The target is cytidine deaminase from Thermovirga, and the binder is a small designed protein of 82 residues.

Target: MEGTSQIKIDYNKLLFEARKAASAAYCPYSNFAVGAAVFCENGQIILGCNVENTSYGLTICAERNALAASVVQGCSRPLAIAVYSLKQNPCYPCGACLQVMVELNRHLEVVLENNGSPLVLSLEQLLPFPFNKDGRIGGDQN

Starting design: GLLYRIEKLIAASEDYDDREQIKLIVALYEVAEERGLSAVKDMSLEEVAEQLRRNGYEPKDDAEVKRIHAFLIKIAEKIKAQ

Co-folded model of the target and the binder:
């Protein structure tokens, strides 16, 4: 992926934006605010926060809200996603969120915070065997 | 770094919930980056209220702005003492 290796991502800025997103969370049931910030190839930063529901199965996590918003906002390729929580960092995404990430870019960098510093992980590290159908995820072959 | 130290000190407080703490963390960090950490003590109540609103925190009244201002000054002084 020669083109993506030339784009410089400010991971600290992305984590700061994820903080701003977390402050907007709707989390009256858990009181556990999570924010996510997607950095897109076109330079946009798209935010999401967790939005809880009294029917807990309807809760939508910060990562999926940010990724879904990125699609409608014209992001053809997300390059990184930062995930932040005040009470739990690194804030590792669950497997469901990782599968959504792989769908949009299997090379997406997951940016977490570890003791005040960025911790950048690949989807290969976090979800080495994603679900696929007939060797396909998104438009690409596995 | 400075953001991490601000976070540790504000998160240790029992005075504010998670979302309020994050808003105050961002507010203090932005003031520190834009004007310097020492500027916090010299902010007017109007300046504090505007910074809070910029970060999505709507203070209820001037008494709350004063309490938040005093709290942020305390945090800033603790960082400078480190």
């Amino acid at each position: 992926m020669e083109g993506t290796s030339q784009i410089k991502i400010d991971y600290n800025k992305l984590l700061f934006e994820a903080r701003k997103a977390a402050s907007a969370a709707y989390c009256p049931y858990s009181n556990f605010a999570v924010g996510a910030a997607v950095f897109c190839e076109n330079g946009q930063i798209i935010l999401g926060c967790n939005v809880e529901n009294t029917s807990y199965g309807l809760t939508i996590c910060a990562e999926r809200n940010a990724l879904a918003a990125s699609v409608v906002q014209g992001c053809s390729r997300p390059l990184a996603i930062a995930v932040y929580s005040l009470k739990q960092n690194p804030c590792y995404p669950c497997g469901a969120c990782l599968q959504v990430m792989v769908e949009l870019n299997r090379h997406l960098e997951v940016v977490l915070e570890n003791n005040g510093s960025p911790l950048v992980l690949s989807l290969e590290q976090l979800l080495p065997f994603p679900f696929n159908k007939d060797g396909r995820i998104g438009g690409d072959q596995n | 770094g400075l953001l991490y130290r601000i976070e540790k000190l504000i998160a240790a407080s029992e005075d504010y919930d998670d979302r309020e703490q994050i808003k105050l963390i961002v507010a203090l960090y932005e003031v520190a980056e834009e004007r310097g950490l020492s500027a916090v003590k010299d902010m007017s109540l109007e300046e504090v209220a505007e910074q809070l609103r910029r970060n999505g925190y709507e203070p209820k009244d001037d008494a709350e702005v004063k309490r938040i201002h005093a709290f942020l000054i305390k945090i800033a002084e603790k960082i400078k003492a480190q």

Every structure and every outcome below is computed, not measured, so the effects described are predictions about the binding interface.

Q: What happens when the first variant combines L3F, in the binder's helix 1, with D18K, in its helix 2?

A: Predicted binding is far weaker, and the starting design stays the incumbent. Before the change, the binder's L3 sits against the target's F16 and R19, while D18 forms a salt bridge with the target's K87. The variant has no reliable placement, so its new contacts can't be read. D18K puts a positive charge where a negative one faced a lysine, which probably hurts, but the pair doesn't show how much L3F adds.

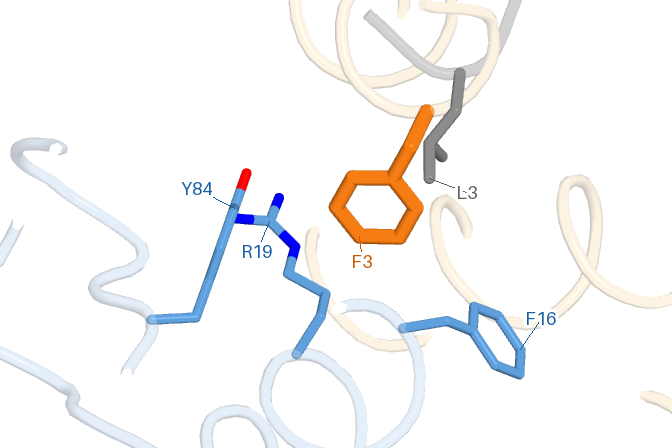
L3F in close-up, with the old side chain gray, the new one orange and the target's F16, R19 and Y84 blue. The close-ups each come from a single predicted structure, whose polar contacts are dashed; a bond that most other predictions lack is treated as absent in the text.

Q: Next comes R19V, a single change in the binder's helix 2. How does a short, greasy side chain compare with a long, charged one?

A: Computed binding goes up, and this variant becomes the incumbent. The binder's R19 touched the target's S23 and A25 and hydrogen-bonded to the backbone of A25. V19 gives up that bond but keeps both packing contacts. Next door, the binder's D18 trades its salt bridge with K87 for hydrogen bonds to N31 and to the backbone of A33. A small nonpolar residue probably suits this spot beside a serine and an alanine.

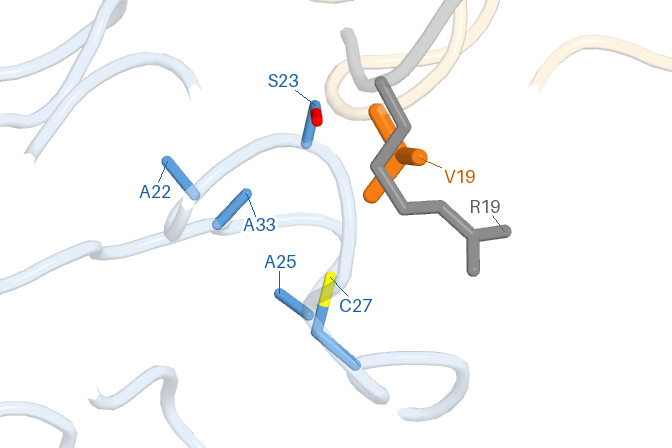
R19V beside the target's A22, S23, A25, C27 and A33.

Q: Can helix 2 of the binder take D18P together with I25L?

A: No: predicted binding is far weaker, and the incumbent stays. D18 was bonded to the target's N31 and A33 and packed on K87, and I25 rested on L86. The variant's pose can't be trusted. Proline has neither the acid group nor a backbone NH to offer, so D18P is a likely culprit, though I25L was never separated from it.

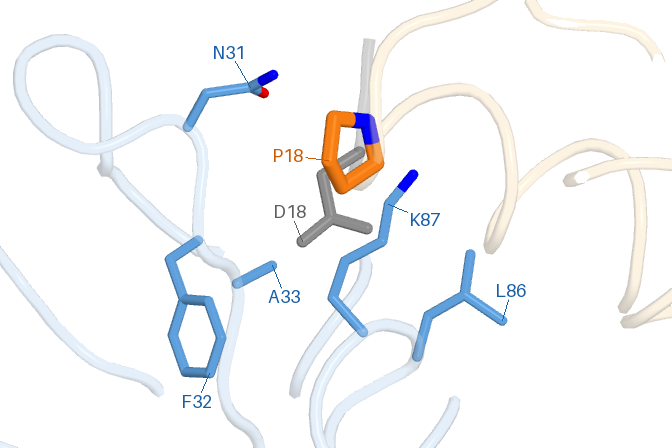
D18P laid onto the earlier design's pose, near the target's N31, F32, A33, L86 and K87.

Q: What does the variant with E30L, in helix 2, and S38D, in helix 3, do?

A: Computed binding drops sharply, so the incumbent is kept. E30 makes only slight contact with the target's F16 in the incumbent, although in the starting design it also paired with the target's K20. S38 has no lasting contact with the target. The model finds no dependable pose for the variant. Losing a negative charge near K20 may matter, but two changes came together here.

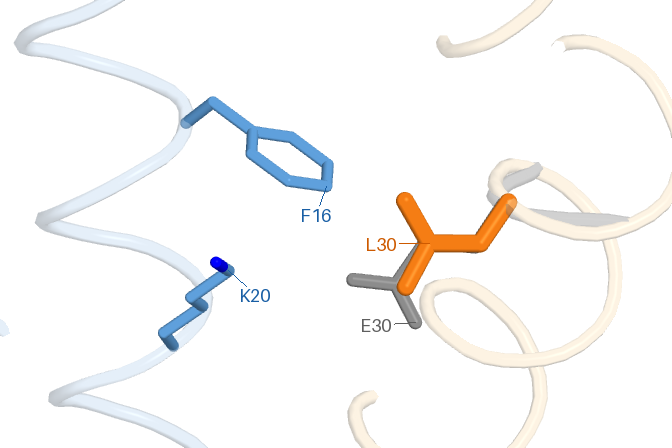
E30L laid onto the earlier design's pose, near the target's F16 and K20.

Q: D18E lengthens an acid by one carbon, and Q21A trims a neighbor on the same helix. What do they do together?

A: Predicted binding is much weaker, and the incumbent holds. D18 was bonded to N31 and A33 of the target, while Q21 packed on L86 and hydrogen-bonded to K87. None of this can be traced in the variant, whose placement is unreliable. Glutamate keeps the charge, so charge alone doesn't account for the loss; the longer side chain may fit poorly, or the missing glutamine may matter.

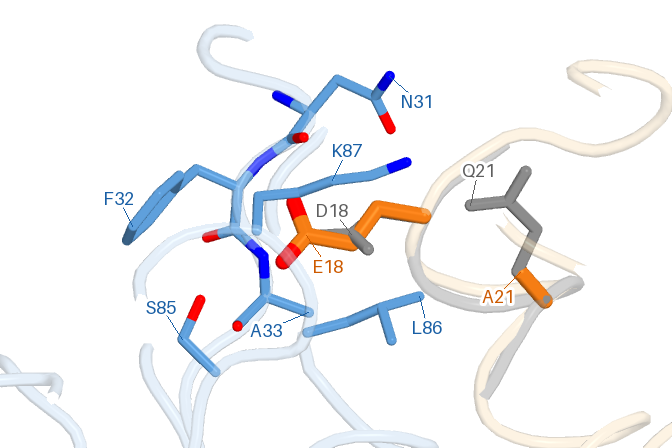
D18E and Q21A laid onto the earlier design's pose, near the target's N31, F32, A33, S85, L86 and K87.

Q: Near the end of helix 2, Y29F removes a hydroxyl and E30K reverses a charge. What is the result?

A: Computed binding falls a long way, and the incumbent is unchanged. Y29 packs on the target's F16, and E30 just grazes the same residue. The variant yields no pose worth reading. Phenylalanine keeps the aromatic ring, whereas E30K brings a positive charge close to the target's K20, so repulsion is a plausible reason. The pair leaves that unproven.

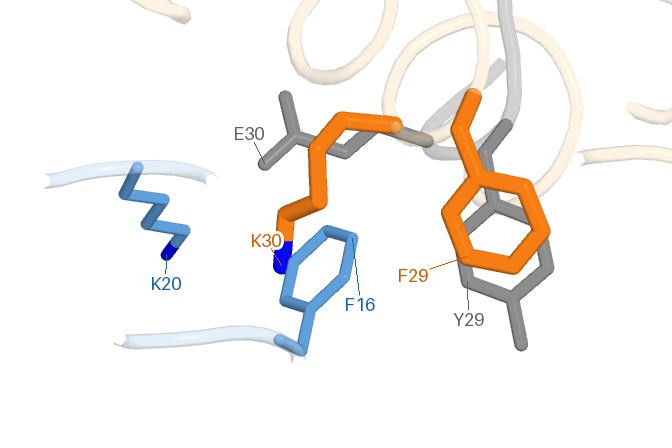
Y29F and E30K laid onto the earlier design's pose, near the target's F16 and K20.

Q: S38D was tried earlier alongside E30L. What does it do alone?

A: Predicted binding is about the same, and the incumbent stays. Neither S38 nor D38 holds a steady contact with the target, which fits the flat result. It also shifts suspicion for the earlier loss toward E30L, unless the two changes only do harm together.

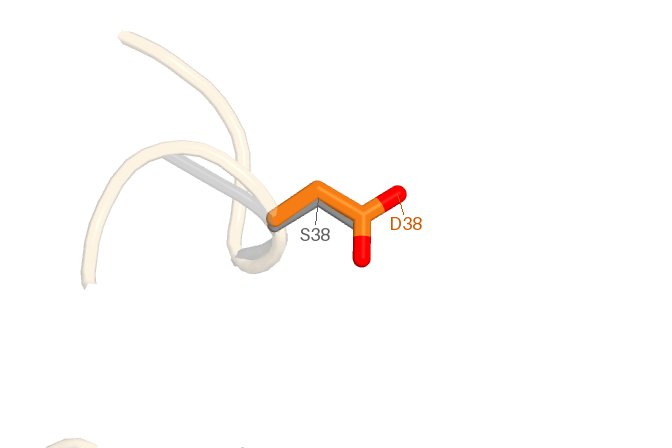
S38D, with no target residue close enough to be drawn.

Q: D17 lies in the loop just before the binder's helix 2. What does D17P do there?

A: Computed binding is far lower, and the incumbent remains. Residue 17 has only a slight contact with the target's N31, before and after. Elsewhere, the binder's E7 loses its packing on L86 and D18 loses its packing on A33, while I22 gains contact with the target's R19. These shifts seem too small to explain so large a drop. Proline's rigidity may disturb the loop, but the contacts don't settle it.

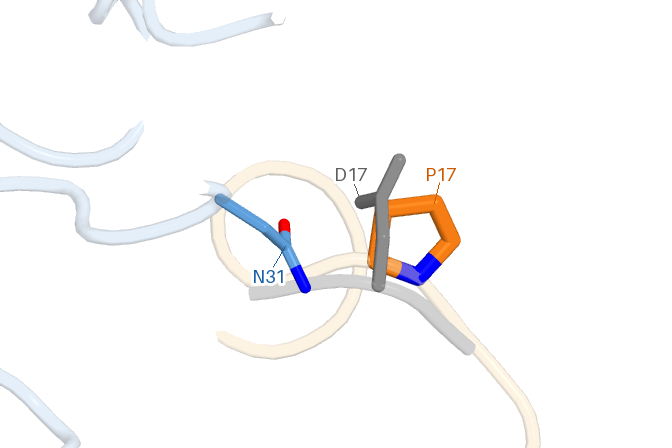
D17P near the target's N31.

Q: R5K swaps one positive residue for another in helix 1. Does the interface notice?

A: Hardly: predicted binding is level with the incumbent, which is kept. Neither side chain has a lasting contact with the target. The binder's D18 no longer packs on A33, with no clear cost. A swap that preserves charge, away from the interface, would be expected to change little.

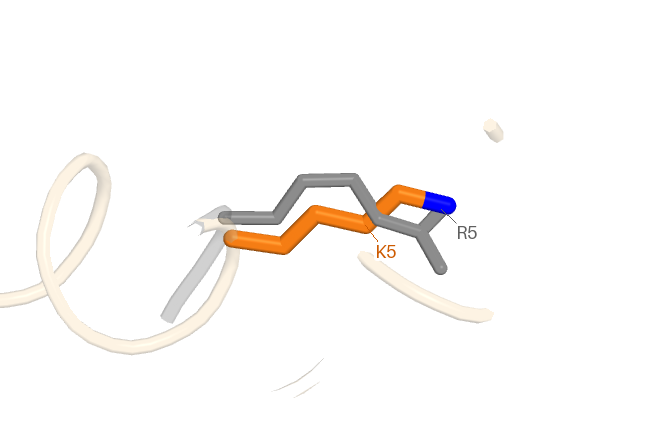
R5K, with no target residue close enough to be drawn.

Q: What if two small greasy residues grow, with A11L in helix 1 and V26I in helix 2?

A: Predicted binding is stronger, and this variant is the new incumbent. Position 11 packs on the target's L86 both before and after. At position 26, valine touched only F16, while isoleucine also reaches the target's R19 and K20. More nonpolar surface against this part of the target is a reasonable explanation, but the two changes can't be credited separately.

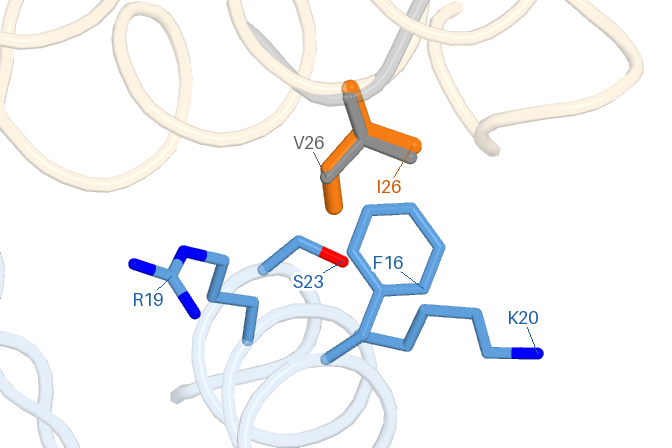
V26I near the target's F16, R19, K20 and S23.

Q: L3F returns, this time with L11P. How does helix 1 of the binder cope?

A: Badly: computed binding is far weaker, and the incumbent stays. L3 was packed on the target's F16 and R19, and L11 on L86. The variant has no pose to rely on. Proline tends to break helices, so L11P is a strong suspect. L3F has again been tested only with a partner.

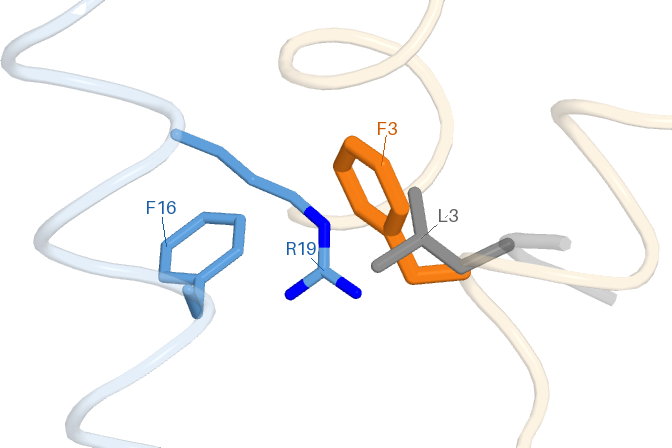
L3F near the target's F16 and R19.

Q: I22A cuts back a single side chain in the middle of helix 2. What does that cost?

A: A great deal: predicted binding drops steeply, and the incumbent is kept. I22 packs on the target's A22, S23, Y84 and L86, and after the change no credible placement is left. With only one change made, the loss belongs to it. Alanine probably offers too little nonpolar surface to fill the same space.

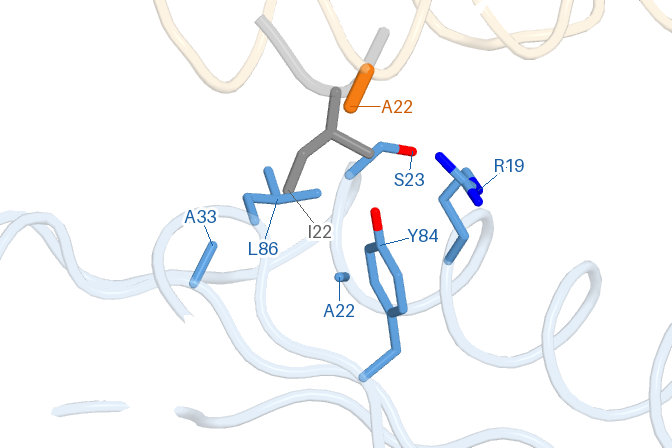
I22A near the target's R19, A22, S23, A33, Y84 and L86.

Q: E7Q, in helix 1, keeps nearly the same size but removes the charge. Is that enough?

A: It is not: computed binding is far weaker, and the incumbent stands. E7 forms a salt bridge with the target's R19, hydrogen-bonds to Y84 and packs on Y84 and L86. It also sits near the target's E113, a like charge that glutamine would ease. The variant's pose is unreliable, but the result suggests that pairing with R19 outweighs that repulsion.

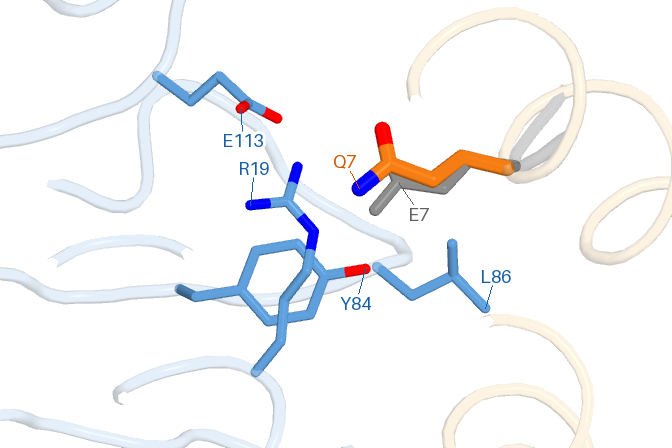
E7Q laid onto the earlier design's pose, near the target's R19, Y84, L86 and E113.

Q: What does a bulky aromatic do at position 27 of helix 2, in the variant A27F?

A: Nothing noticeable: predicted binding is about equal, and the incumbent is retained. Neither A27 nor F27 makes a steady contact with the target. Size and aromaticity seem to count for little where there is nothing to press against.

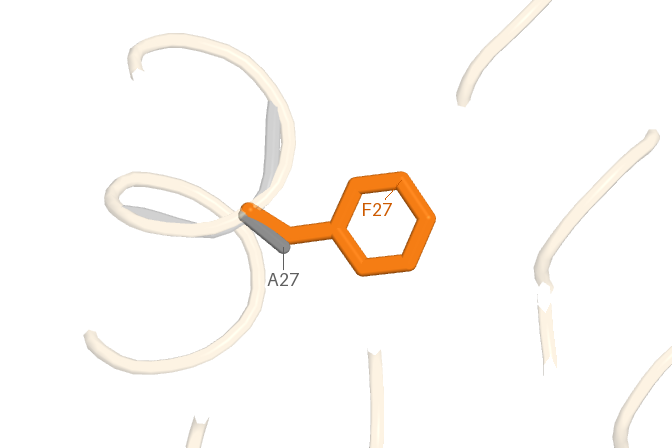
A27F, with no target residue close enough to be drawn.

Q: Q21A and I25V both trim side chains on helix 2. Where does that leave the binder?

A: Computed binding goes up, and this variant takes over as the incumbent. Q21 and I25 both packed on the target's L86, and their replacements only brush it. Meanwhile the binder's L11 adds contact with K87. The contacts lost and gained don't clearly explain the improvement, and the two changes remain unseparated.

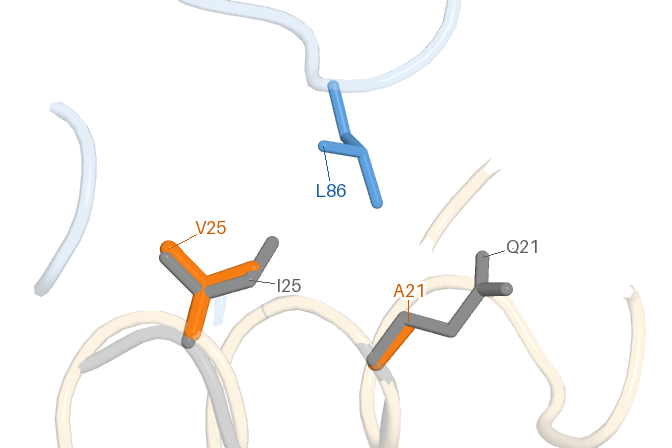
Q21A and I25V near the target's L86.

Q: How does the interface respond to E7W in helix 1 plus D18S in helix 2?

A: Predicted binding is much weaker, and the incumbent remains. E7 held its salt bridge with the target's R19 and its bond to Y84, while D18 was bonded to N31 and A33. The variant can't be placed with any certainty. Both changes remove a negative charge, and E7W adds a large ring; either could be to blame.

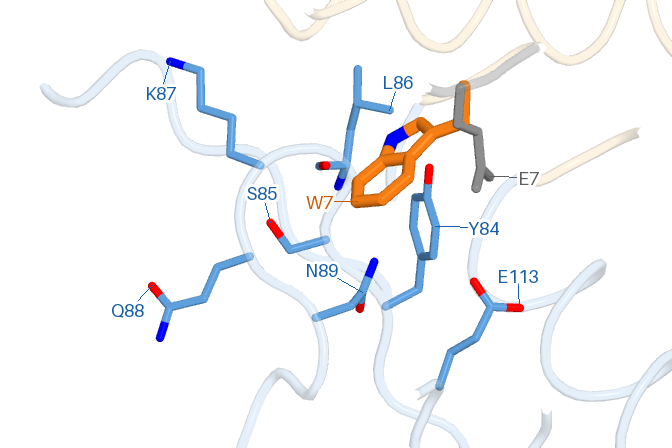
E7W laid onto the earlier design's pose, near the target's Y84, S85, L86, K87, Q88, N89 and E113.

Q: I22A is tried again, now on the newer incumbent. Does the changed background alter its effect?

A: It doesn't: computed binding again falls heavily, and the incumbent stays. I22 had the same four partners as before, A22, S23, Y84 and L86 of the target, and again no dependable pose survives. The need for a larger nonpolar side chain here appears to hold in both backgrounds.

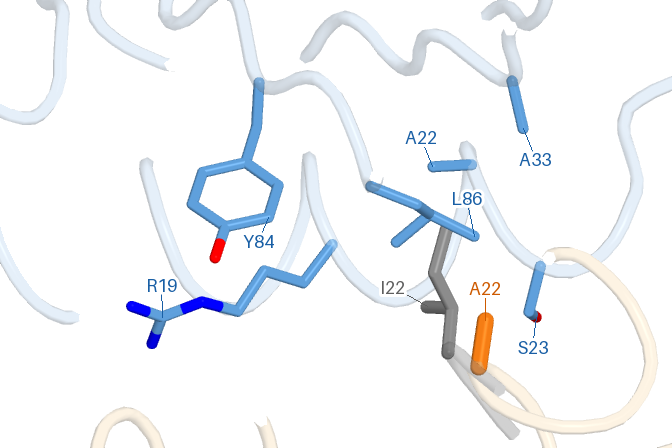
I22A on the newer incumbent, near the target's R19, A22, S23, A33, Y84 and L86.

The overall best is therefore the variant that added Q21A and I25V, which also carries R19V, A11L and V26I. Its predicted binding is far stronger than the starting design's.

Final design: GLLYRIEKLILASEDYDDVEAIKLVIALYEVAEERGLSAVKDMSLEEVAEQLRRNGYEPKDDAEVKRIHAFLIKIAEKIKAQ

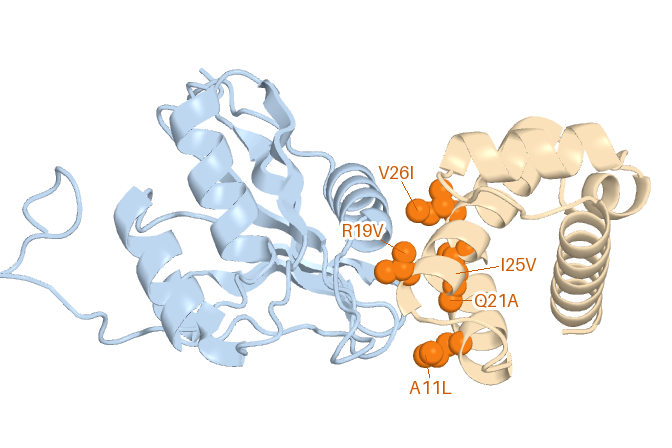
The whole final complex, with the target pale blue, the binder pale orange and the side chains that differ from the start as orange spheres.

What does this target want from a binder? The predictions favor a greasy stripe on helix 2, flanked by well-placed acids. Position 22 needs a sizable nonpolar residue against the target's A22, S23, Y84 and L86; alanine fails there twice, alone each time. Valine at 19 beats arginine beside S23 and A25. Isoleucine at 26 and leucine at 11 look favorable, though they arrived together.

Position 7 calls for glutamate, facing the target's R19 and Y84, since even glutamine fails there. Aspartate at 18 is the safest choice near N31, A33 and K87: lysine, proline, glutamate and serine all accompany large losses, though always with a second change. Glutamate at 30 deserves similar caution, as do leucine at 3 and tyrosine at 29, both near F16.

The predictions also advise against proline at 17, and probably at 11 and 18. Trimming 21 and 25 together is favored, for reasons the contacts leave open. Positions 5, 27 and 38 touch nothing steadily, and the single changes tried there make little difference.